Side-chain swaps in a nanobody against a C-type lectin domain

The target is a C-type lectin domain-containing protein from Perciformes.

Target sequence: MKGLYHNQTLKTNQLENEKDHLKAANNNLTRERDELQKLVNETTCCPNRWTQFGNSCYFISSVKENWSVSNTLCQSYDAQLVIISSKEEQEFITSFKRRTWIGLTDGEREGVWKWVDGTAPNETYWRSSQPDNMLNEDCVESSTVYNMGNWNDFRCNANVYFTCEKVLT

Starting nanobody binder, numbered sequentially: QVQLQESGGGLVQPGGSLRLSCAASGTDSNFNLAGWYRQAPGKERELVASIAIYGRSLYAESVEGRFTISRDNVKNTLYLQMNSLKPEDTAMYYCRDFLTESWGQGTQVTVSS

The two are predicted to dock like this:
């Protein structure tokens, strides 16, 4: 009895010491991970699964969402729904061959289109006969057609793939 | 293939707290872009919180300051800490991993007054 109790106490002490060492190692690894994460955040390269084009990183989703959720998910990445400001950028976005939300809406004032950064569109790439100002079509998608005029106003609660843009600095 | 399972729902009094968990089985889910939705009876499903690995957590206005989304990469688990619960928080709660297109089956939260 006495020898068995003593052996169990020694084992318990060993396990507690191992637990303390593992806790210390875990804390150190967590600190190192946080330091590495901070260094990664200070770089200007595109994250994994993002594609660089010009001075921006782009992410095209593998899931469909409504426009508002899509923009929120982009913002979780410290990005926004894509703003298309050039022919080259329009060609690049179209090259994904996927219907995608872009960061253009008239939801604040019907018929007054604004990008998610609050600016008015300058160059536009509307599909023929678009926008048609139909009721409840306050959001803009870029379609899969090959030509440059492929923007369509569409109901914001539809589920469409989305494209995020993060400008490199 | 990823399977998501929510847990931690239940009945709670107003002002109470619950912690929801979402466990992923399979090797593809890491919650690098993930969120919690809720759906009350007769309402559309709404996103209440989202989190991205290289970004930040975002919340619906109705839950900001009361709910906290987090993840544990070791356990491969997504959490929703829900404090100061109100009757209007009563809903079925779902987790989602946006990179694997995965949904859970949901866990019921009921805040009775």
């Amino acid at each position: 009895m006495k020898g068995l109790y003593h052996n169990q106490t020694l084992k318990t002490n060993q396990l507690e010491n191992e637990k303390d060492h593992l806790k210390a190692a875990n804390n150190n690894l967590t600190r190192e991970r946080d330091e590495l994460q901070k260094l990664v955040n200070e770089t200007t390269c595109c994250p994994n699964r993002w594609t660089q084009f010009g001075n921006s990183c782009y992410f095209i989703s593998s899931v469909k969402e409504n426009w508002s959720v899509s923009n929120t998910l982009c913002q979780s990445y410290d990005a926004q729904l894509v703003i298309i400001s050039s022919k080259e950028e329009q060609e690049f976005i179209t090259s994904f061959k996927r219907r995608t939300w872009i960061g253009l809406t008239d939801g604040e004032r019907e018929g007054v289109w604004k990008w998610v950064d609050g600016t008015a569109p300058n160059e536009t790439y509307w599909r023929s006969s678009q926008p048609d100002n139909m009721l409840n079509e306050d959001c803009v998608e870029s379609s899969t057609v090959y030509n440059m005029g492929n923007w369509n106003d569409f109901r914001c609660n539809a589920n469409v793939y989305f494209t995020c843009e993060k400008v490199l600095t | 293939q990823v399977q998501l399972q929510e847990s931690g729902g239940g009945l709670v009094q107003p002002g109470g707290s619950l912690r929801l968990s979402c466990a992923a089985s399979g090797t593809d889910s890491n919650f690098n872009l993930a969120g919690w939705y809720r759906q009350a009876p007769g309402k559309e499903r709404e996103l209440v919180a989202s989190i991205a690995i290289y970004g930040r957590s975002l919340y619906a206005e109705s839950v900001e300051g009361r709910f906290t989304i987090s993840r544990d990469n070791v356990k491969n688990t997504l959490y929703l800490q829900m404090n100061s619960l109100k009757p209007e928080d009563t809903a079925m709660y779902y987790c989602r991993d946006f990179l694997t297109e995965s949904w859970g089956q949901g866990t019921q939260v009921t805040v009775s007054s």

All structures and binding effects here are computed estimates, still to be confirmed by experiment.

Variant 1. With R56→H and L58→F in CDR2, the binder is predicted to bind far less avidly than the starting design, the first incumbent. Binder R56 makes a backbone hydrogen bond to target S76 and a salt bridge to D78, while L58 rests on target T72, Q75 and S76. Histidine would probably forfeit the salt bridge, but the variant has no reliable pose to check.

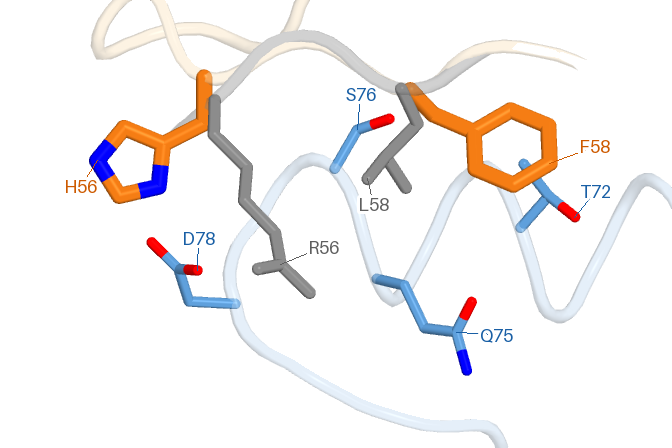
R56→H and L58→F overlaid on the earlier pose, with old side chains gray, new ones orange, and target T72, Q75, S76 and D78 blue. In every panel, a dashed line is a polar contact in that particular model; the discussion ignores those that don't recur across predictions.

Variant 2. The mutant carries L58→Y and, in CDR3, L99→T; predicted binding is about preserved. Tyrosine covers the same target residues as leucine, so position 58 appears to have room for a ring. The smaller threonine gives up leucine's packing on target R49 and F59, only grazing R49 and S62. The incumbent stays.

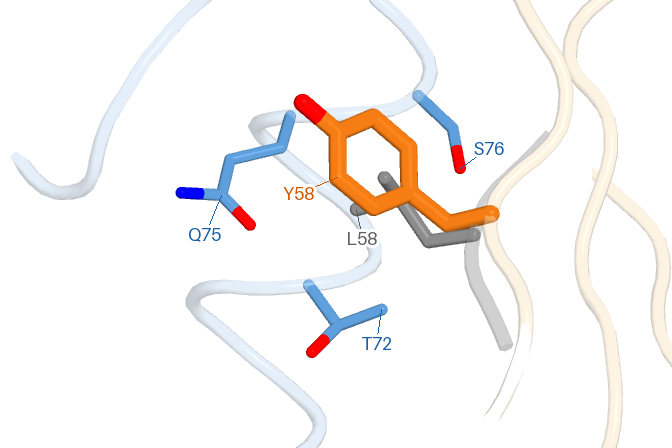
L58→Y beside target T72, Q75 and S76.

Variant 3. If G55→R and R56→T are introduced in CDR2, the predicted verdict is severe impairment. Binder G55 lies lightly against target S76 and D78, and threonine cannot replace the charge of R56. No dependable pose emerges, leaving the cause open.

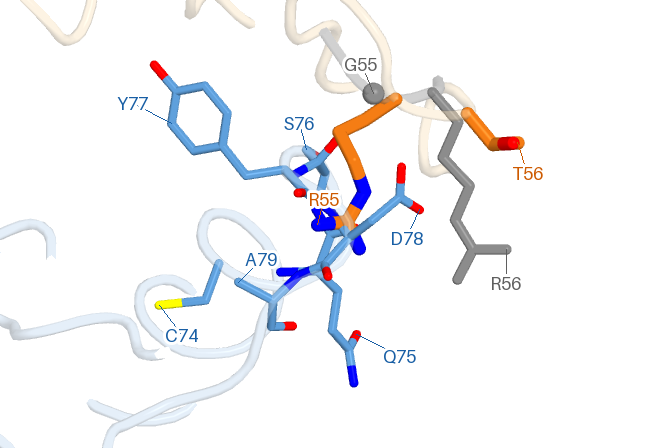
G55→R and R56→T overlaid on the earlier pose, near target S76, Y77 and D78.

Variant 4. Computationally, the binder carrying G55→R and L99→V compares very unfavorably with the incumbent. Again the placement is uncertain. Since shortening position 99 was tolerated in variant 2, suspicion falls on the recurring G55→R. Glycine may allow a tight fit or a backbone turn that arginine cannot.

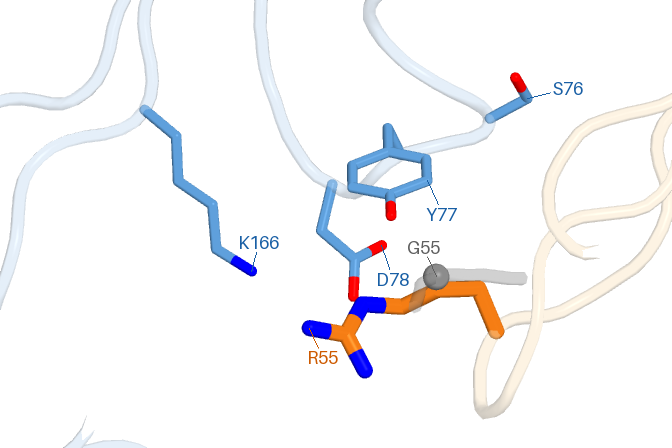
G55→R near target S76, Y77, D78 and K166.

Variant 5. According to the model, L33→M in CDR1 with L99→F increases binding. Methionine keeps leucine's contact with target Y77 and reaches W50 and F59, while phenylalanine adds target W50 to R49 and F59. Both plausibly fill this aromatic patch better. The pose shifts: binder D28 gains a backbone hydrogen bond to target R49, and binder S50 loses its bond to target S76. This becomes the incumbent.

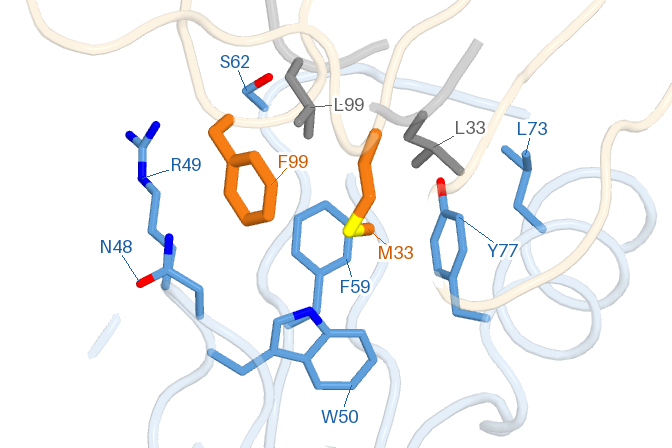
L33→M and L99→F among target R49, W50, F59 and Y77.

Variant 6. With S50→A in CDR2 and E101→R in CDR3, the binder is expected to hold the target much more weakly. Serine and alanine both just brush target L73. Binder E101, however, forms a salt bridge with target R98 in this pose, and arginine puts a like charge there. Repulsion is the likelier culprit, though binder R56 also loses its backbone bond to target S76.

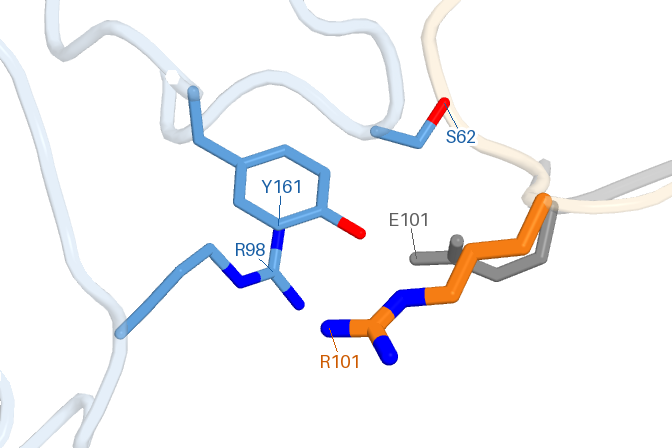
E101→R near target S62, R98 and Y161.

Variant 7. The mutant has D28→E in CDR1 and Y54→Q in CDR2; computed binding is roughly unchanged. Position 28 keeps its backbone bond to target R49. Tyrosine lies against target Q37, N41, P47 and W50, hydrogen-bonding to W50, whereas glutamine touches and bonds to N41 alone. That broad ring contact seems dispensable. Neither swap is kept.

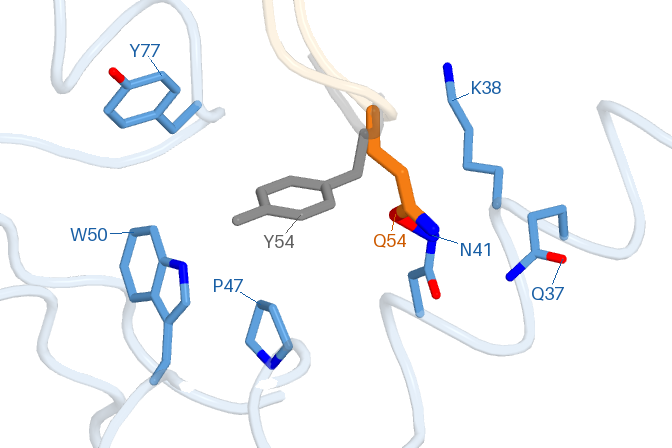
Y54→Q with target Q37, N41, P47 and W50.

Variant 8. If R96→L and D97→F enter CDR3, the expected verdict is little change. Leucine retains arginine's contact with target V63 but drops its hydrogen bonds to S62. Aspartate only skims target S62, and phenylalanine finds no lasting partner. New contacts, including a backbone bond from binder F99 to target S62, may offset the losses. The incumbent stays.

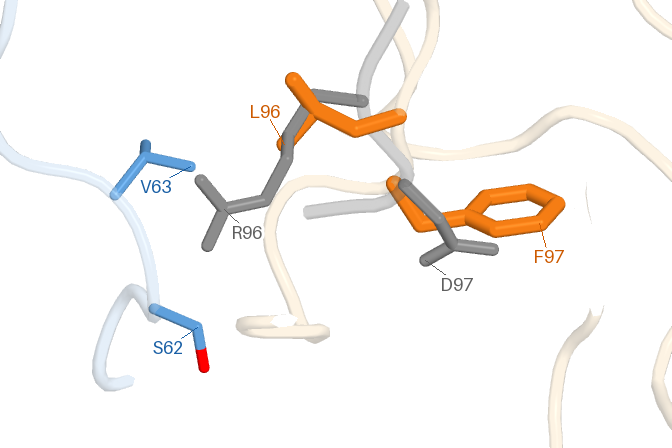
R96→L and D97→F near target S62 and V63.

Variant 9. In the calculation, the binder carrying Y54→L and, in CDR3, F98→Y binds far less favorably than the incumbent. Leucine keeps only target Q37. Tyrosine at 98 trades target V63 for Y77 and loses the backbone-to-backbone bond with S62. Since position 54 tolerated glutamine, the added hydroxyl at 98 is the stronger suspect.

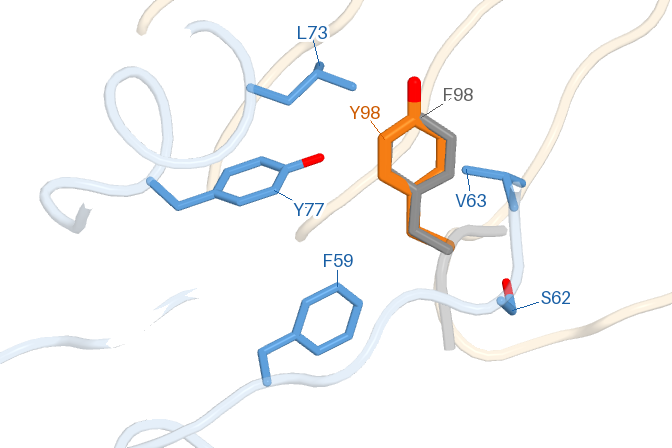
F98→Y among target S62, V63, L73 and Y77.

Variant 10. The model indicates that N32→D in CDR1 with Y54→F strengthens binding. Asparagine has no stable contact, and aspartate merely approaches target N48. Phenylalanine sheds tyrosine's hydrogen bond and its contacts with target Q37 and N41, lying against P47, W50 and Y77. These ring-rich neighbors may suit it, but the swaps cannot be credited separately. Both pass into the new incumbent.

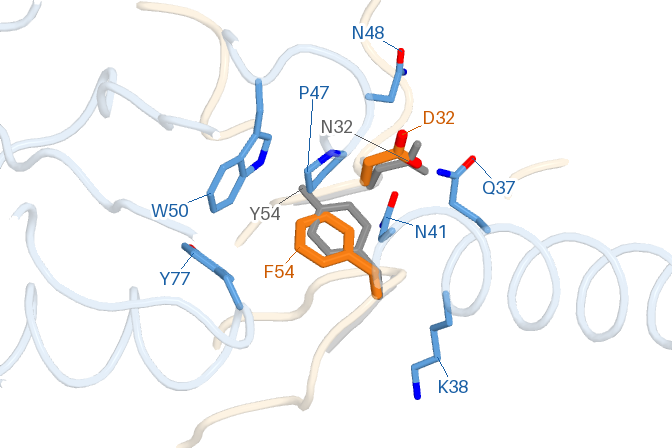
N32→D and Y54→F near target P47, N48, W50 and Y77.

Variant 11. With R56→Q and F98→N, the binder is expected to bind far less avidly. Glutamine preserves the backbone pairing with target S76. Asparagine hydrogen-bonds to target Y77 but, like tyrosine, loses V63 and the backbone pairing with S62. A polar bond seems a poor substitute for phenylalanine's fit.

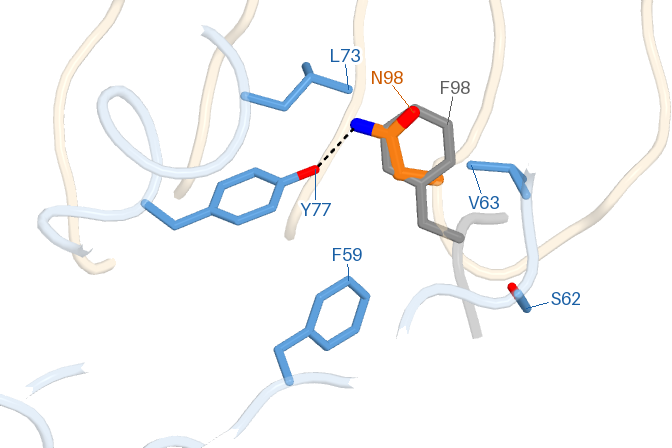
F98→N among target S62, V63, L73 and Y77.

Variant 12. The mutant combines D28→G and F98→Q; modelled binding is diminished. Glycine loses the backbone bond to target R49. Glutamine retains a bond to target S62 but abandons V63, again suggesting a preference for phenylalanine at 98, although either swap could contribute.

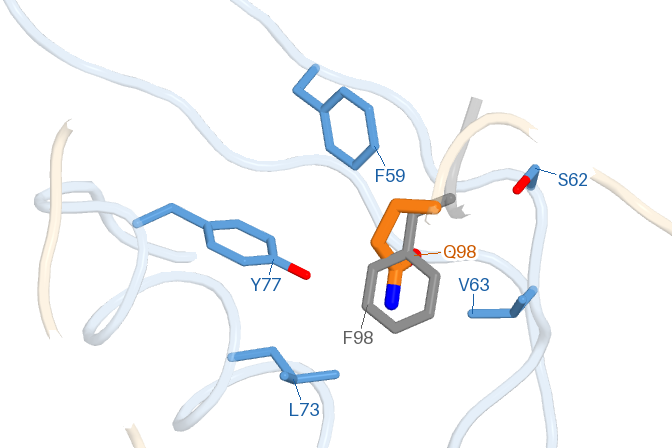
F98→Q with target F59, S62, V63 and L73.

Variant 13. If G55→W and F99→I are introduced, the computed verdict is heavy impairment. Tryptophan adds bulk near target S76 and D78, and isoleucine removes the ring resting on target R49, W50 and F59. No trustworthy pose results, though the outcome echoes the earlier replacements of G55.

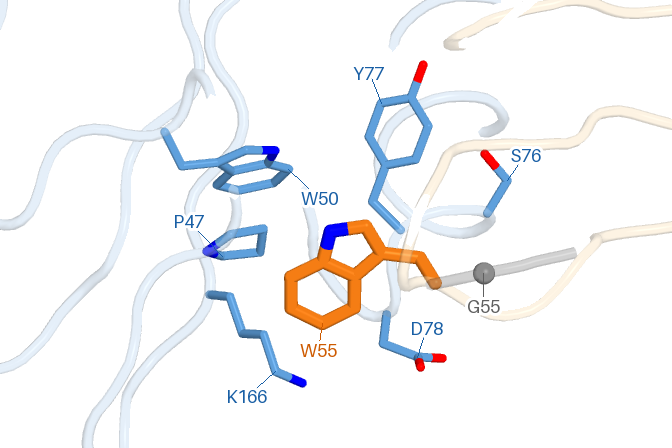
G55→W near target W50, S76, Y77 and D78.

Variant 14. Computationally, the binder carrying D32→Q and G55→P falls far behind the incumbent. Neither new residue holds a target contact, and neighboring binder F54 leaves target P47, W50 and Y77. Proline's restricted backbone may distort CDR2, which would make flexibility part of glycine's value.

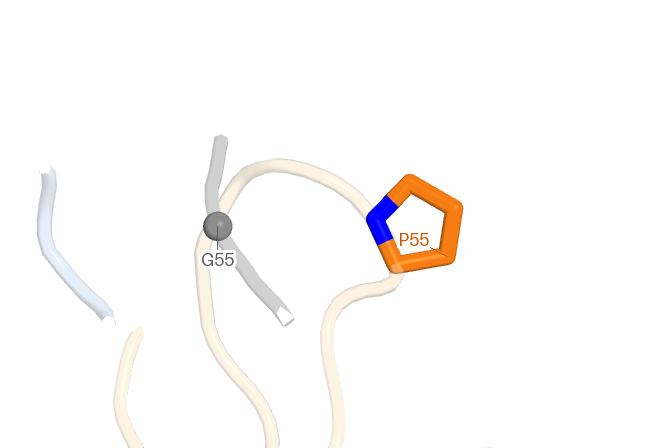
G55→P with the old binder overlaid on the new pose, and no target residue near enough to draw.

Variant 15. According to the model, I53→E and R56→T in CDR2 leave binding essentially unaffected. Isoleucine's faint contact with target R33 and D34 disappears, threonine loses the backbone bond to target S76, and binder F54 again leaves its patch. New links from binder N30 and D97 to target R49 may compensate. This tolerance of R56→T points further toward G55→R in variant 3. The incumbent stays.

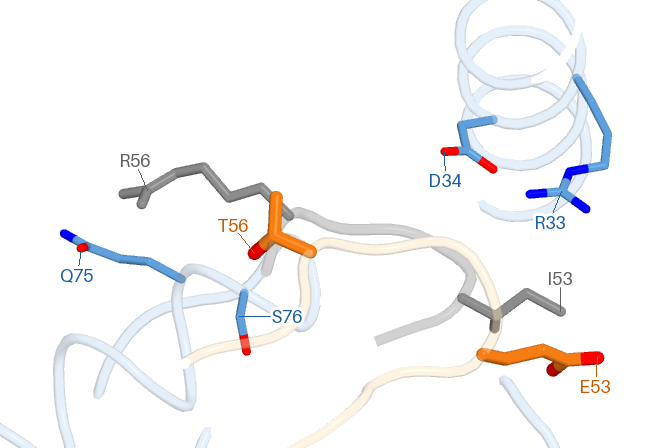
I53→E and R56→T near target R33, D34, Q75 and S76.

Variant 16. With N30→L and M33→L in CDR1, the binder is predicted to bind more avidly. Position 30 goes from grazing target N48 to no steady contact. The restored L33 gives up target W50 and F59 and sits on L73 and Y77. The pose shifts, with binder F54 leaving target P47 and W50, binder D32 forming a salt bridge with target R49, and binder S50 regaining its bond to target S76. These new polar links may explain the gain. Both swaps are kept.

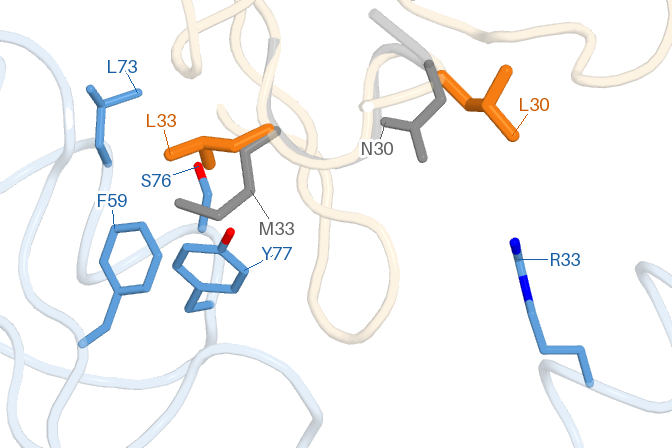
N30→L and M33→L with the old binder overlaid on the new pose, near target F59, L73, S76 and Y77.

Variant 16 is the best design overall, predicted to bind far better than the start, with a confidently modelled interface. Its net swaps are N30→L, N32→D, Y54→F and L99→F.

Final sequence: QVQLQESGGGLVQPGGSLRLSCAASGTDSLFDLAGWYRQAPGKERELVASIAIFGRSLYAESVEGRFTISRDNVKNTLYLQMNSLKPEDTAMYYCRDFFTESWGQGTQVTVSS

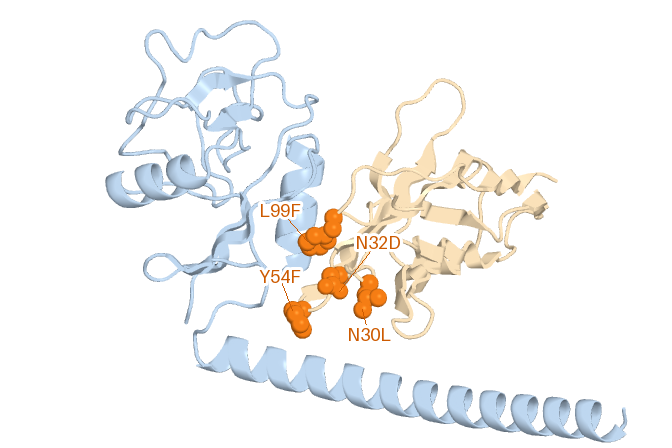
The final complex, with the target pale blue, the binder pale orange, and side chains that differ from the start as orange spheres.

For this target, the predictions favor nonpolar packing supported by matched charges. Binder F98 covers target V63, E65 and L73, and F99 covers target R49 and F59. Binder L33, L47, A52 and L58 line the target helix spanning V69 to Y77, with tyrosine also tolerated at 58. Phenylalanine is the favored residue at 54, finally resting on target Q37.

The final pose pairs binder D32 with target R49, R56 with target D78, and R96 with target E65, while binder Y37 and S50 hydrogen-bond to target E65 and S76, respectively. Both arginines proved replaceable in some combinations in an earlier pose.

The predictions argue against replacing G55, putting more polar side chains at 98, or placing a positive charge at 101 near target R98. Because every swap came with a partner, these preferences remain inferences, best supported at 55 and 98, where they recur.